Designing a nanobody against a MutS-like N-terminal domain

The starting design is a nanobody that lays its CDR3 loop along a strand of the target, a DNA mismatch repair protein MutS-like N-terminal domain-containing protein from Bacteroidota. All structures and binding outcomes here are computer predictions rather than measurements.

Target sequence: MKKNPINKEHYKSFRTIRNKYPGAVVLLKLAGDYTAFGDHAAIIHRLTGHCLSTLPGIGTICSFSFAETDSILHKLVKAGHKVALCEPLEKL

Starting nanobody: EVQLQASGGGLVQAGGSLRLSCAASGRTISSYNMAWFRQAPGKEREFVTAISAIGGYTSYTDSVKGRFTISRDNAKNTVYLEMNSLKPEDTAVYYCATAQAIVVDGGIDRSDVDYWGQGTQVTVSS

Here is the predicted structure of the unmutated complex.
Amino acid sequence: MKKNPINKEHYKSFRTIRNKYPGAVVLLKLAGDYTAFGDHAAIIHRLTGHCLSTLPGIGTICSFSFAETDSILHKLVKAGHKVALCEPLEKL
Amino acid sequence: EVQLQASGGGLVQAGGSLRLSCAASGRTISSYNMAWFRQAPGKEREFVTAISAIGGYTSYTDSVKGRFTISRDNAKNTVYLEMNSLKPEDTAVYYCATAQAIVVDGGIDRSDVDYWGQGTQVTVSS
């Protein structure tokens, strides 16, 4: 299994979900990872030390494996964040 | 496409227990956030509980916390709702559902439901 590259449709999904769940950090399930975008990626970096990346046309992201999810969720919830666990919006 | 078949409803006395099952076919449920909603007569369909695809994180509406337990068995492609200490206000048609998004401890918005199952009637007599 290969990871799909993060693309503009994934970023569109993030924006749509962010609008539905104001106040939640949005984690998008992409292959074997969760990915956060923009200011949500920065929150995860600040709280957990996970590295940020920048993608052309998309901006800042932070990706982490499913194995790391419990630790990251715990830190986010402890810091007072709600967390949305999401599929990409490719149906419709 | 996934098809969802809820079962296990029935008539039970207040204080009693029921276990609902939601068998999925067409696709495996291991990659889906799964939920139970319910609809009482004359009311809107409301969120009851959900379980995330990854990590099994659960969410419950306040009125069922401590009484209801959601679980999944990916090998059987089935989601369960264990309902204990039932009250007459739990009377409703219960629907299982798949969803694009789940807020940990916050539940699932109806607009994020992808597929609805058939409902199963739960009636709790006093």

Numbering runs sequentially along each chain, without an antibody scheme. In CDR3, Val104, Ile102 and Gln100 form backbone hydrogen bonds with the target's Val83, Leu85 and Glu87, respectively, while Asp112 forms a salt bridge with the target's Lys20. CDR2 rests against the strand and a neighbouring helix.

Each candidate is compared with the reference, the best design so far. Replaced residues always belong to the nanobody, and the residues they touch belong to the target.

The first candidate has valine in place of Ile54, which packs against Lys29, Tyr34 and Phe66, and phenylalanine in place of Ile102, which lies on Leu85. The predicted effect is positive, and this becomes the reference. Both new residues keep the old contacts, and the nanobody's Gln100 gains a hydrogen bond to the target's Pro88 backbone. Neither replacement can be credited alone.

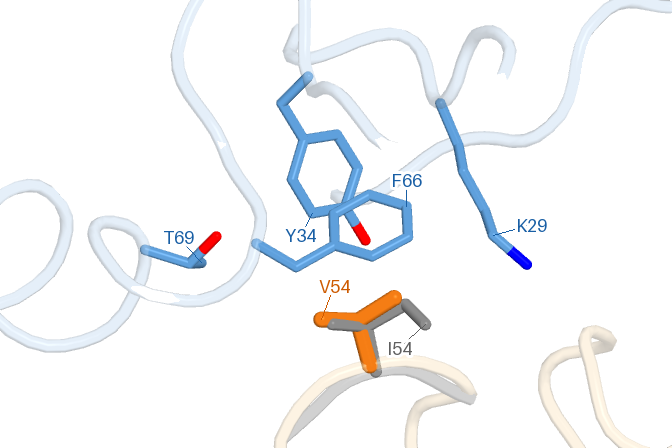
Valine in place of Ile54 near Lys29, Tyr34 and Phe66, with the old side chain gray, the new one orange and target residues blue. Each close-up shows one of several predicted models, with close polar atoms joined by dashes; only those that persist from model to model count as bonds in the text.

Next, isoleucine replaces Val54, on Tyr34 and Phe66; glutamate replaces Gln100, on Glu87 and Leu89; and alanine replaces Phe102, on Leu85. The modelled interaction gets much weaker, with no reliable pose. Isoleucine was accommodated before, so likelier causes are repulsion from Glu87 or the loss of nonpolar bulk over Leu85.

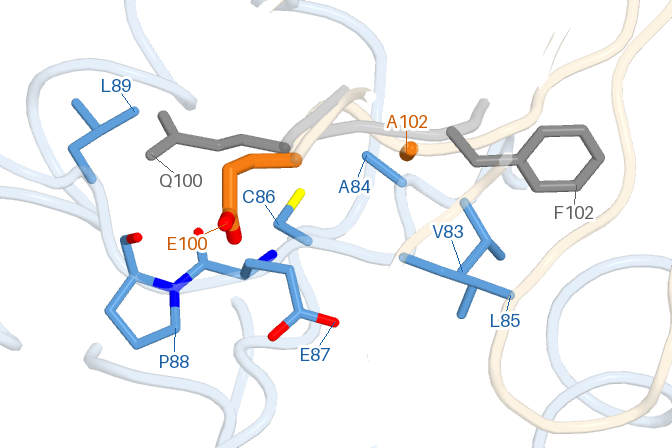
Glu100 and Ala102, laid onto the earlier pose, beside the target's Leu85, Glu87 and Leu89.

Another candidate has glutamate in place of Ala53, which grazes Lys29 and Glu87; asparagine in place of Tyr57, which contacts Asp70, Leu73 and Leu85; and tyrosine in place of Ser111, near Lys20. The predicted effect is strongly negative, and the nanobody's placement becomes uncertain. Removing the ring from the two leucines is one plausible cause.

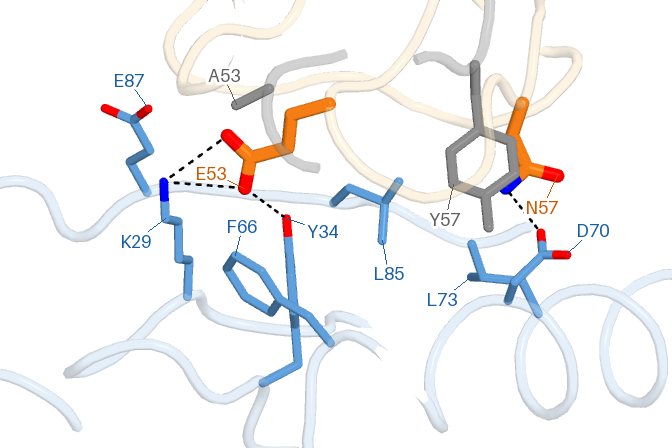
Asn57 and Glu53 with the target's Lys29, Asp70, Leu73 and Glu87.

Lysine now replaces Tyr57, on those leucines; aspartate replaces Phe102, on Leu85; and leucine replaces Asp112, which bonds to Lys20 and Tyr21. The modelled interaction weakens. The nanobody adopts a different pose, with Asp102 on the target's Gly57 and Leu112 on Lys8, Tyr11 and Lys12. Putting charges on nonpolar surface while removing a salt bridge probably disfavors the original site.

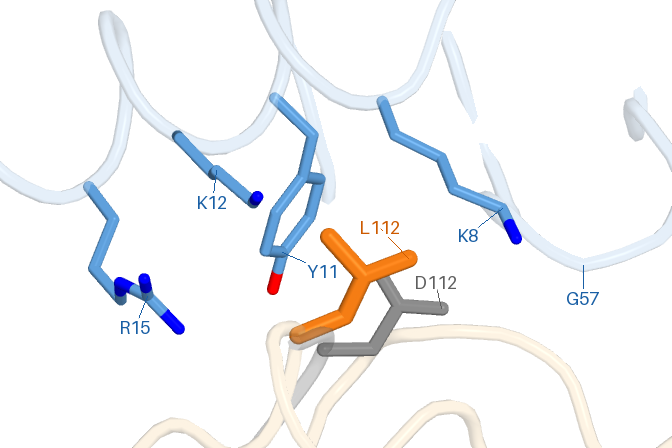
Leucine in place of Asp112 near Lys8, Tyr11 and Lys12, with the old binder laid onto the new pose.

Threonine then stands in for both Phe102, on Leu85, and Val104, on Leu73, Val83 and Leu85. The predicted effect is sharply negative, leaving no dependable pose. Threonine resembles valine in shape, but burying its hydroxyl on this hydrophobic surface is likely costly.

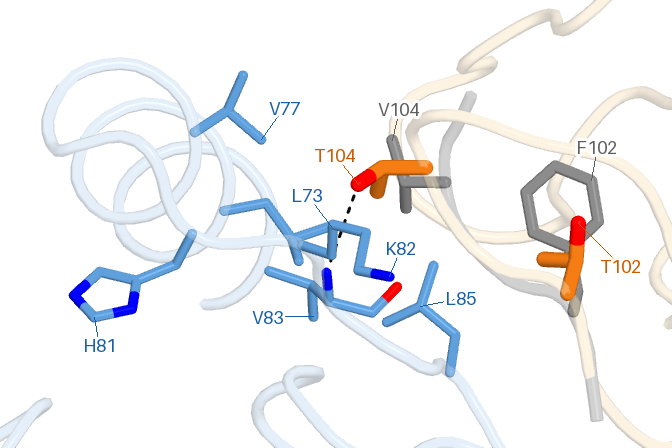
Thr102 and Thr104 beside the target's Leu73, Val83 and Leu85.

A single replacement puts isoleucine in place of Val103, which rests on Tyr21. The modelled interaction gets stronger, and the candidate becomes the reference. Ile103 touches Ala84 as well as Tyr21, suggesting that its extra carbon fills spare room between them.

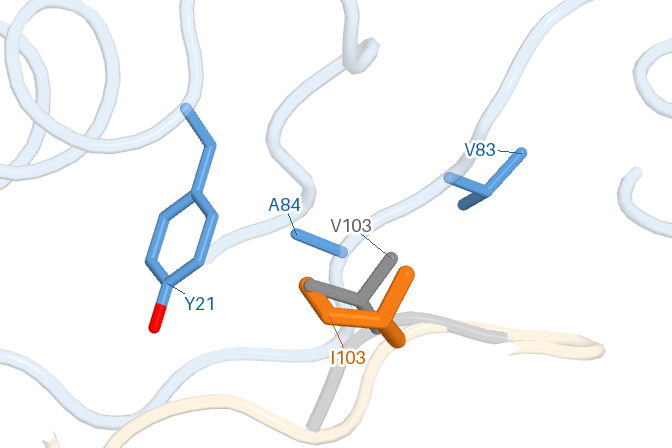
Isoleucine in place of Val103 near Tyr21 and Ala84.

The same exchange next door puts isoleucine in place of Val104, which contacts Leu73, Val83 and Leu85. The predicted effect is neutral, so the reference stands. Ile104 keeps the backbone bond and packs against Val83 and Leu85, but the nanobody's Phe102 loses its packing on Leu85. The added bulk seems merely to redistribute contact.

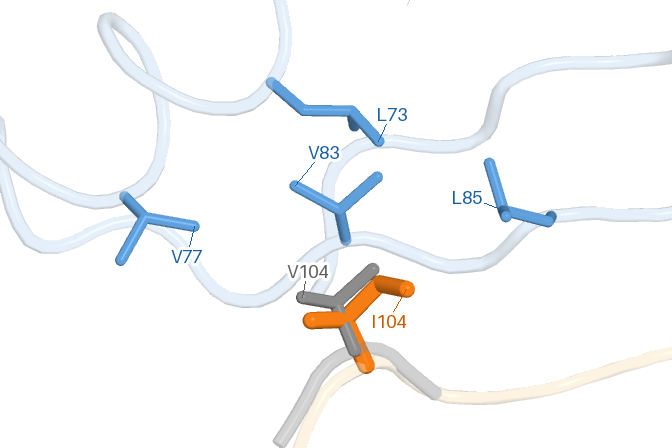
Isoleucine in place of Val104 among Leu73, Val83 and Leu85.

In the next candidate, tyrosine replaces Ser31, which brushes Lys29 and Glu87, and aspartate replaces Ser52, which brushes Leu85. The predicted effect is negative. Tyr31 packs against Lys29 and Asp52 against Leu85, yet added contact need not help: a carboxylate may pay more to shed water than it recovers from a leucine.

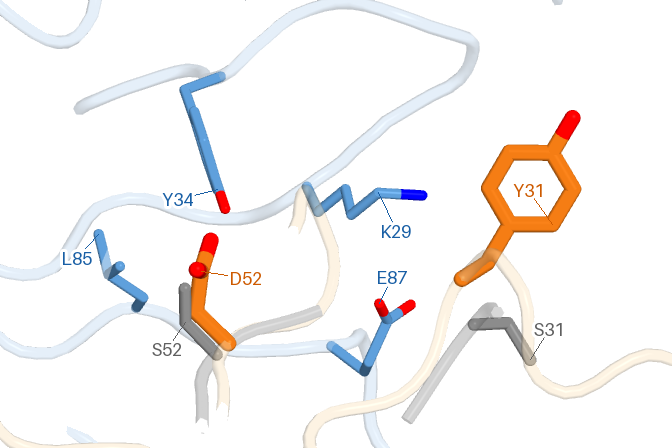
Tyr31 and Asp52 near the target's Lys29 and Leu85.

Isoleucine in place of Val104, on the hydrophobic patch, returns alongside glycine in place of Asp105, which skims Val77, and leucine in place of Ile108, which has no lasting contact. The modelled interaction strengthens, and all three enter the reference. Ile104 packs on Leu73, Gly105 skims Lys82, and Leu108 stays clear. In CDR1, Ser31 gains a hydrogen bond to the target's Lys29, and Tyr32 meets its Glu87. Since Ile104 alone was neutral, the other replacements probably matter, perhaps because glycine lets the loop turn more easily.

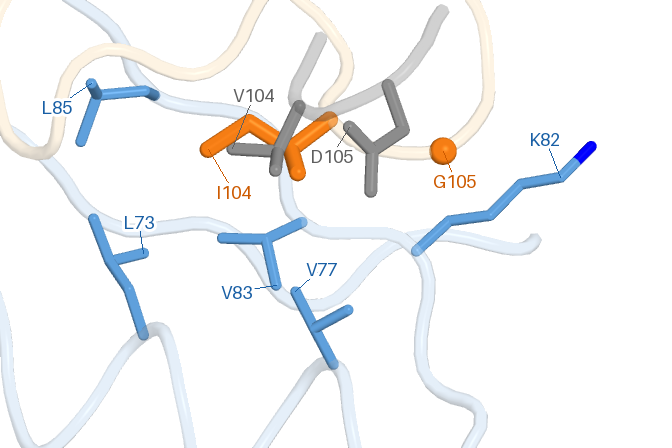
Ile104 and Gly105 near the target's Leu73, Val77 and Lys82.

Asparagine then takes the place of Gln100, whose backbone pairs with Glu87. The predicted effect is negative. That pairing survives, but the newly gained CDR1 contacts disappear while CDR2 picks up others. The contacts do not clearly explain why the shorter amide fares worse.

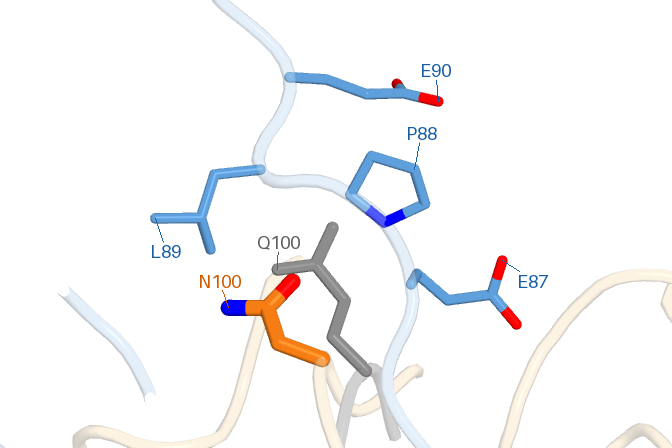
Asparagine in place of Gln100 near Glu87, Pro88 and Leu89.

Next come phenylalanine in place of Ile104, on Leu73, and tyrosine in place of Gly105, near Lys82. The modelled interaction becomes far weaker. Phe104 touches Val83 and Tyr105 touches Val77, but contacts through CDR1 are lost. Two rings may be too bulky for this part of the loop.

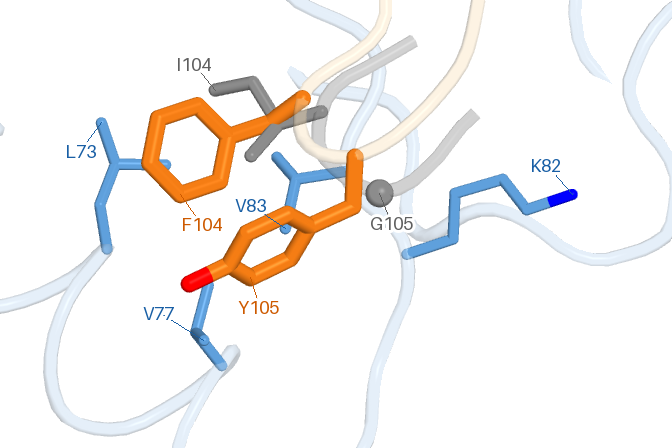
Phe104 and Tyr105 near the target's Leu73, Val77 and Val83.

Another candidate has asparagine in place of Tyr57, on Leu73, and leucine in place of Phe102, backbone-paired with Leu85. A large negative effect is predicted, without a trustworthy pose. Both candidates carrying Asn57 have lost their pose, which casts suspicion on this small polar residue without isolating it.

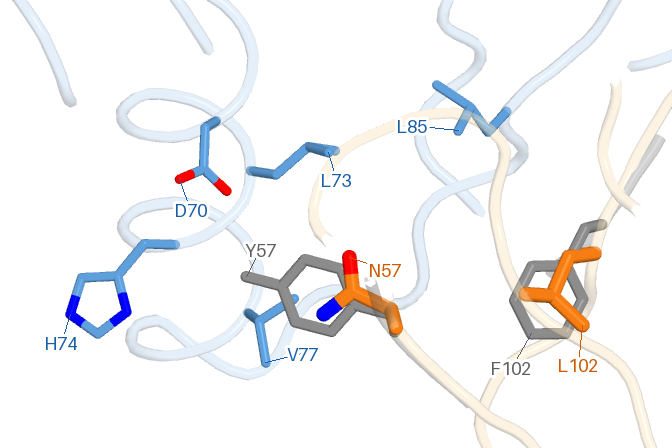
Asn57 and Leu102, laid onto the earlier pose, near the target's Asp70, Leu73 and Leu85.

Tyrosine now replaces Gly55, which grazes Asp70, and valine replaces Asp112, the partner of Lys20 and Tyr21. The modelled interaction weakens greatly. Tyr55 hydrogen-bonds to the backbone of Phe66 and Ala67, but Val112 only packs against Tyr21. The missing salt bridge and hydrogen bond may outweigh the new contacts.

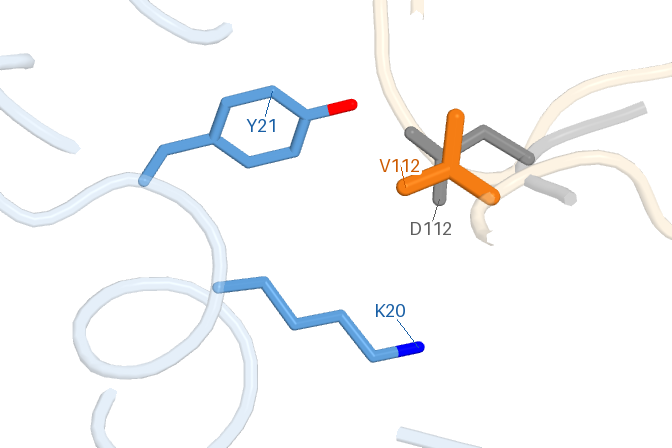
Valine in place of Asp112 near Lys20 and Tyr21.

The following candidate has arginine in place of Asn33, which bonds to the Leu85 backbone, and serine in place of Asp112, again at Lys20 and Tyr21. The predicted effect is strongly negative, and the pose shifts. Arg33 gives up the backbone bond and forms a salt bridge with Glu87. Ser112 keeps the hydrogen bond to Tyr21 but loses Lys20, suggesting that the charge itself matters.

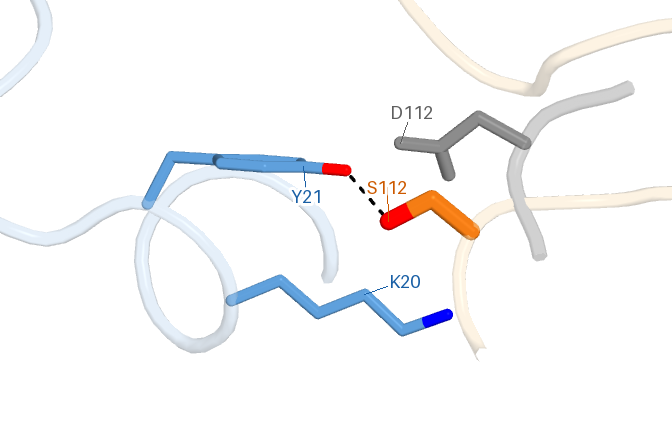
Serine in place of Asp112 near Lys20 and Tyr21.

Arginine then replaces Tyr57, on Leu73, and leucine replaces Ile103, on Tyr21, Lys82 and Ala84. The modelled interaction gets weaker, and the nanobody shifts. Arg57 forms a salt bridge with Asp70, while Leu103 loses Lys82. Arginine may suit the neighbouring leucines less than a ring does, or leucine may favor a strand conformation less than isoleucine does.

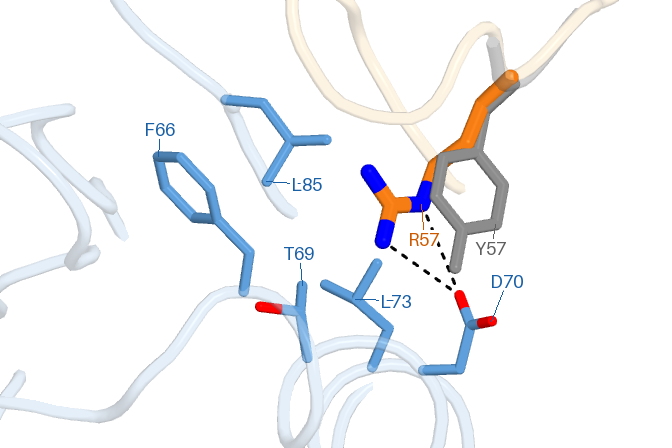
Arginine in place of Tyr57 near Asp70, Leu73 and Leu85, with the old binder laid onto the new pose.

Isoleucine in place of Gly105, near Lys82, is combined with phenylalanine in place of Asp109, near Lys20 and Tyr21, and threonine in place of Ser111, which bonds to Lys20. The predicted effect is heavily negative. Ile105 reaches Val77, but neither Phe109 nor Thr111 holds a steady contact. Thinner polar support around Lys20, or a stiffer loop, could be responsible.

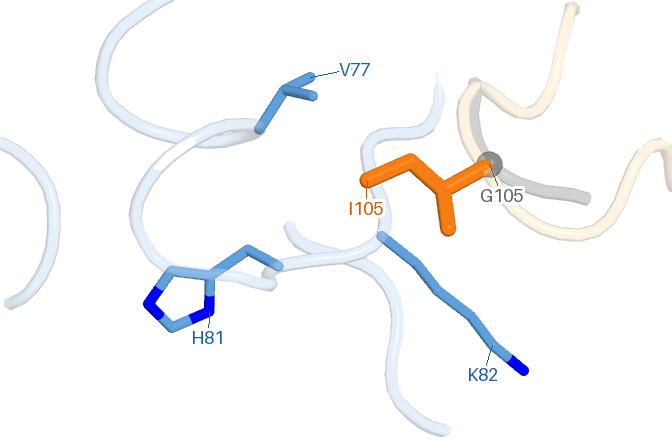
Isoleucine in place of Gly105 near Val77, His81 and Lys82.

Glycine next replaces Ile103, on Tyr21, Lys82 and Ala84, while serine replaces Asp109, near Lys20 and Tyr21. The modelled interaction is much weaker, and no convincing pose emerges. Glycine removes the packing side chain and probably loosens the paired strand, though the lost charge may contribute.

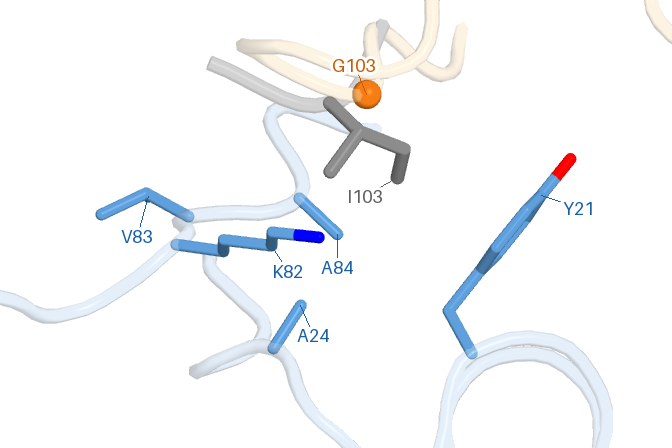
Glycine in place of Ile103, laid onto the earlier pose, near Tyr21, Lys82 and Ala84.

A further candidate has phenylalanine in place of Tyr57, on Leu73, and valine in place of Phe102, backbone-paired with Leu85. The predicted effect is positive, and both replacements are kept. Phe57 packs against Thr69, Asp70, Leu73 and Leu85, and Val102 preserves the backbone bond. The ring evidently manages without a hydroxyl, and a smaller neighbour may let it settle more fully.

This is the best design overall, with a confidently modelled interface and a predicted interaction far stronger than at the start. Before its whole structure comes into view, the local lesson is that less bulk can accompany more contact.

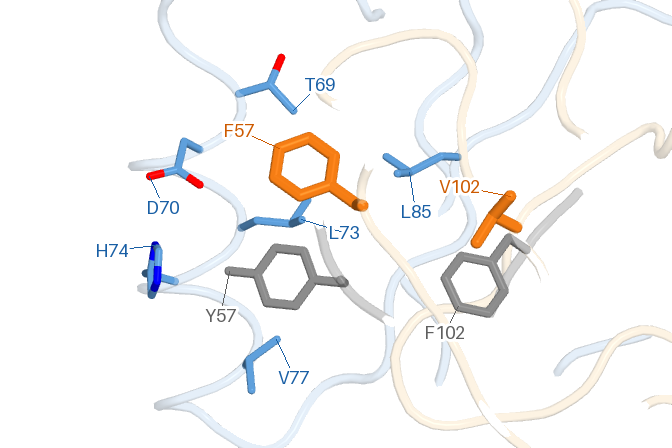
Phe57 and Val102 near the target's Thr69, Asp70, Leu73 and Leu85.

The resulting nanobody carries Val54, Phe57, Val102, Ile103, Ile104, Gly105 and Leu108.

Final sequence: EVQLQASGGGLVQAGGSLRLSCAASGRTISSYNMAWFRQAPGKEREFVTAISAVGGFTSYTDSVKGRFTISRDNAKNTVYLEMNSLKPEDTAVYYCATAQAVIIGGGLDRSDVDYWGQGTQVTVSS

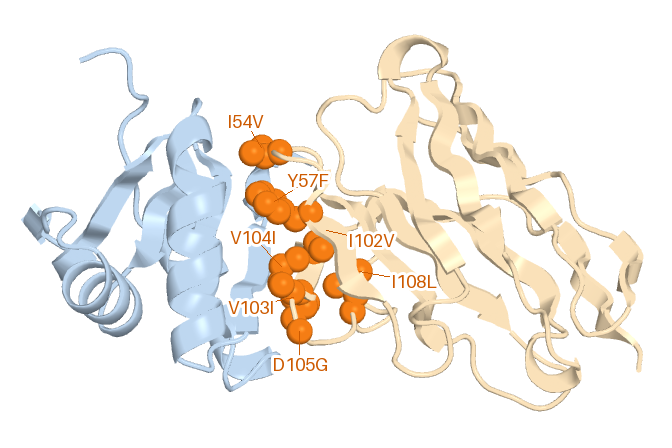
The final complex, with the target pale blue, the nanobody pale orange and side chains that differ from the start as orange spheres.

The predictions favor a binder whose CDR3 pairs with the target's backbone at Val83, Leu85 and Glu87. On the nanobody, that means glutamine at 100, a hydrophobic residue such as valine at 102, isoleucine at 103 against the target's Tyr21 and Ala84, and valine or isoleucine at 104, followed by glycine. In CDR2, they favor a compact aliphatic residue at 54 against the target's Tyr34 and Phe66, and an aromatic ring at 57 over its Leu73 and Leu85. The nanobody's Asp109, Ser111 and Asp112 provide the polar partners for the target's Lys20 and Tyr21.

The predictions disfavor shortening Gln100. On the less certain evidence of combined replacements, they also disfavor strongly polar or charged side chains at 57, 102 and 104, rings at 104 and 105, glycine at 103, and removing the acids near the target's Lys20.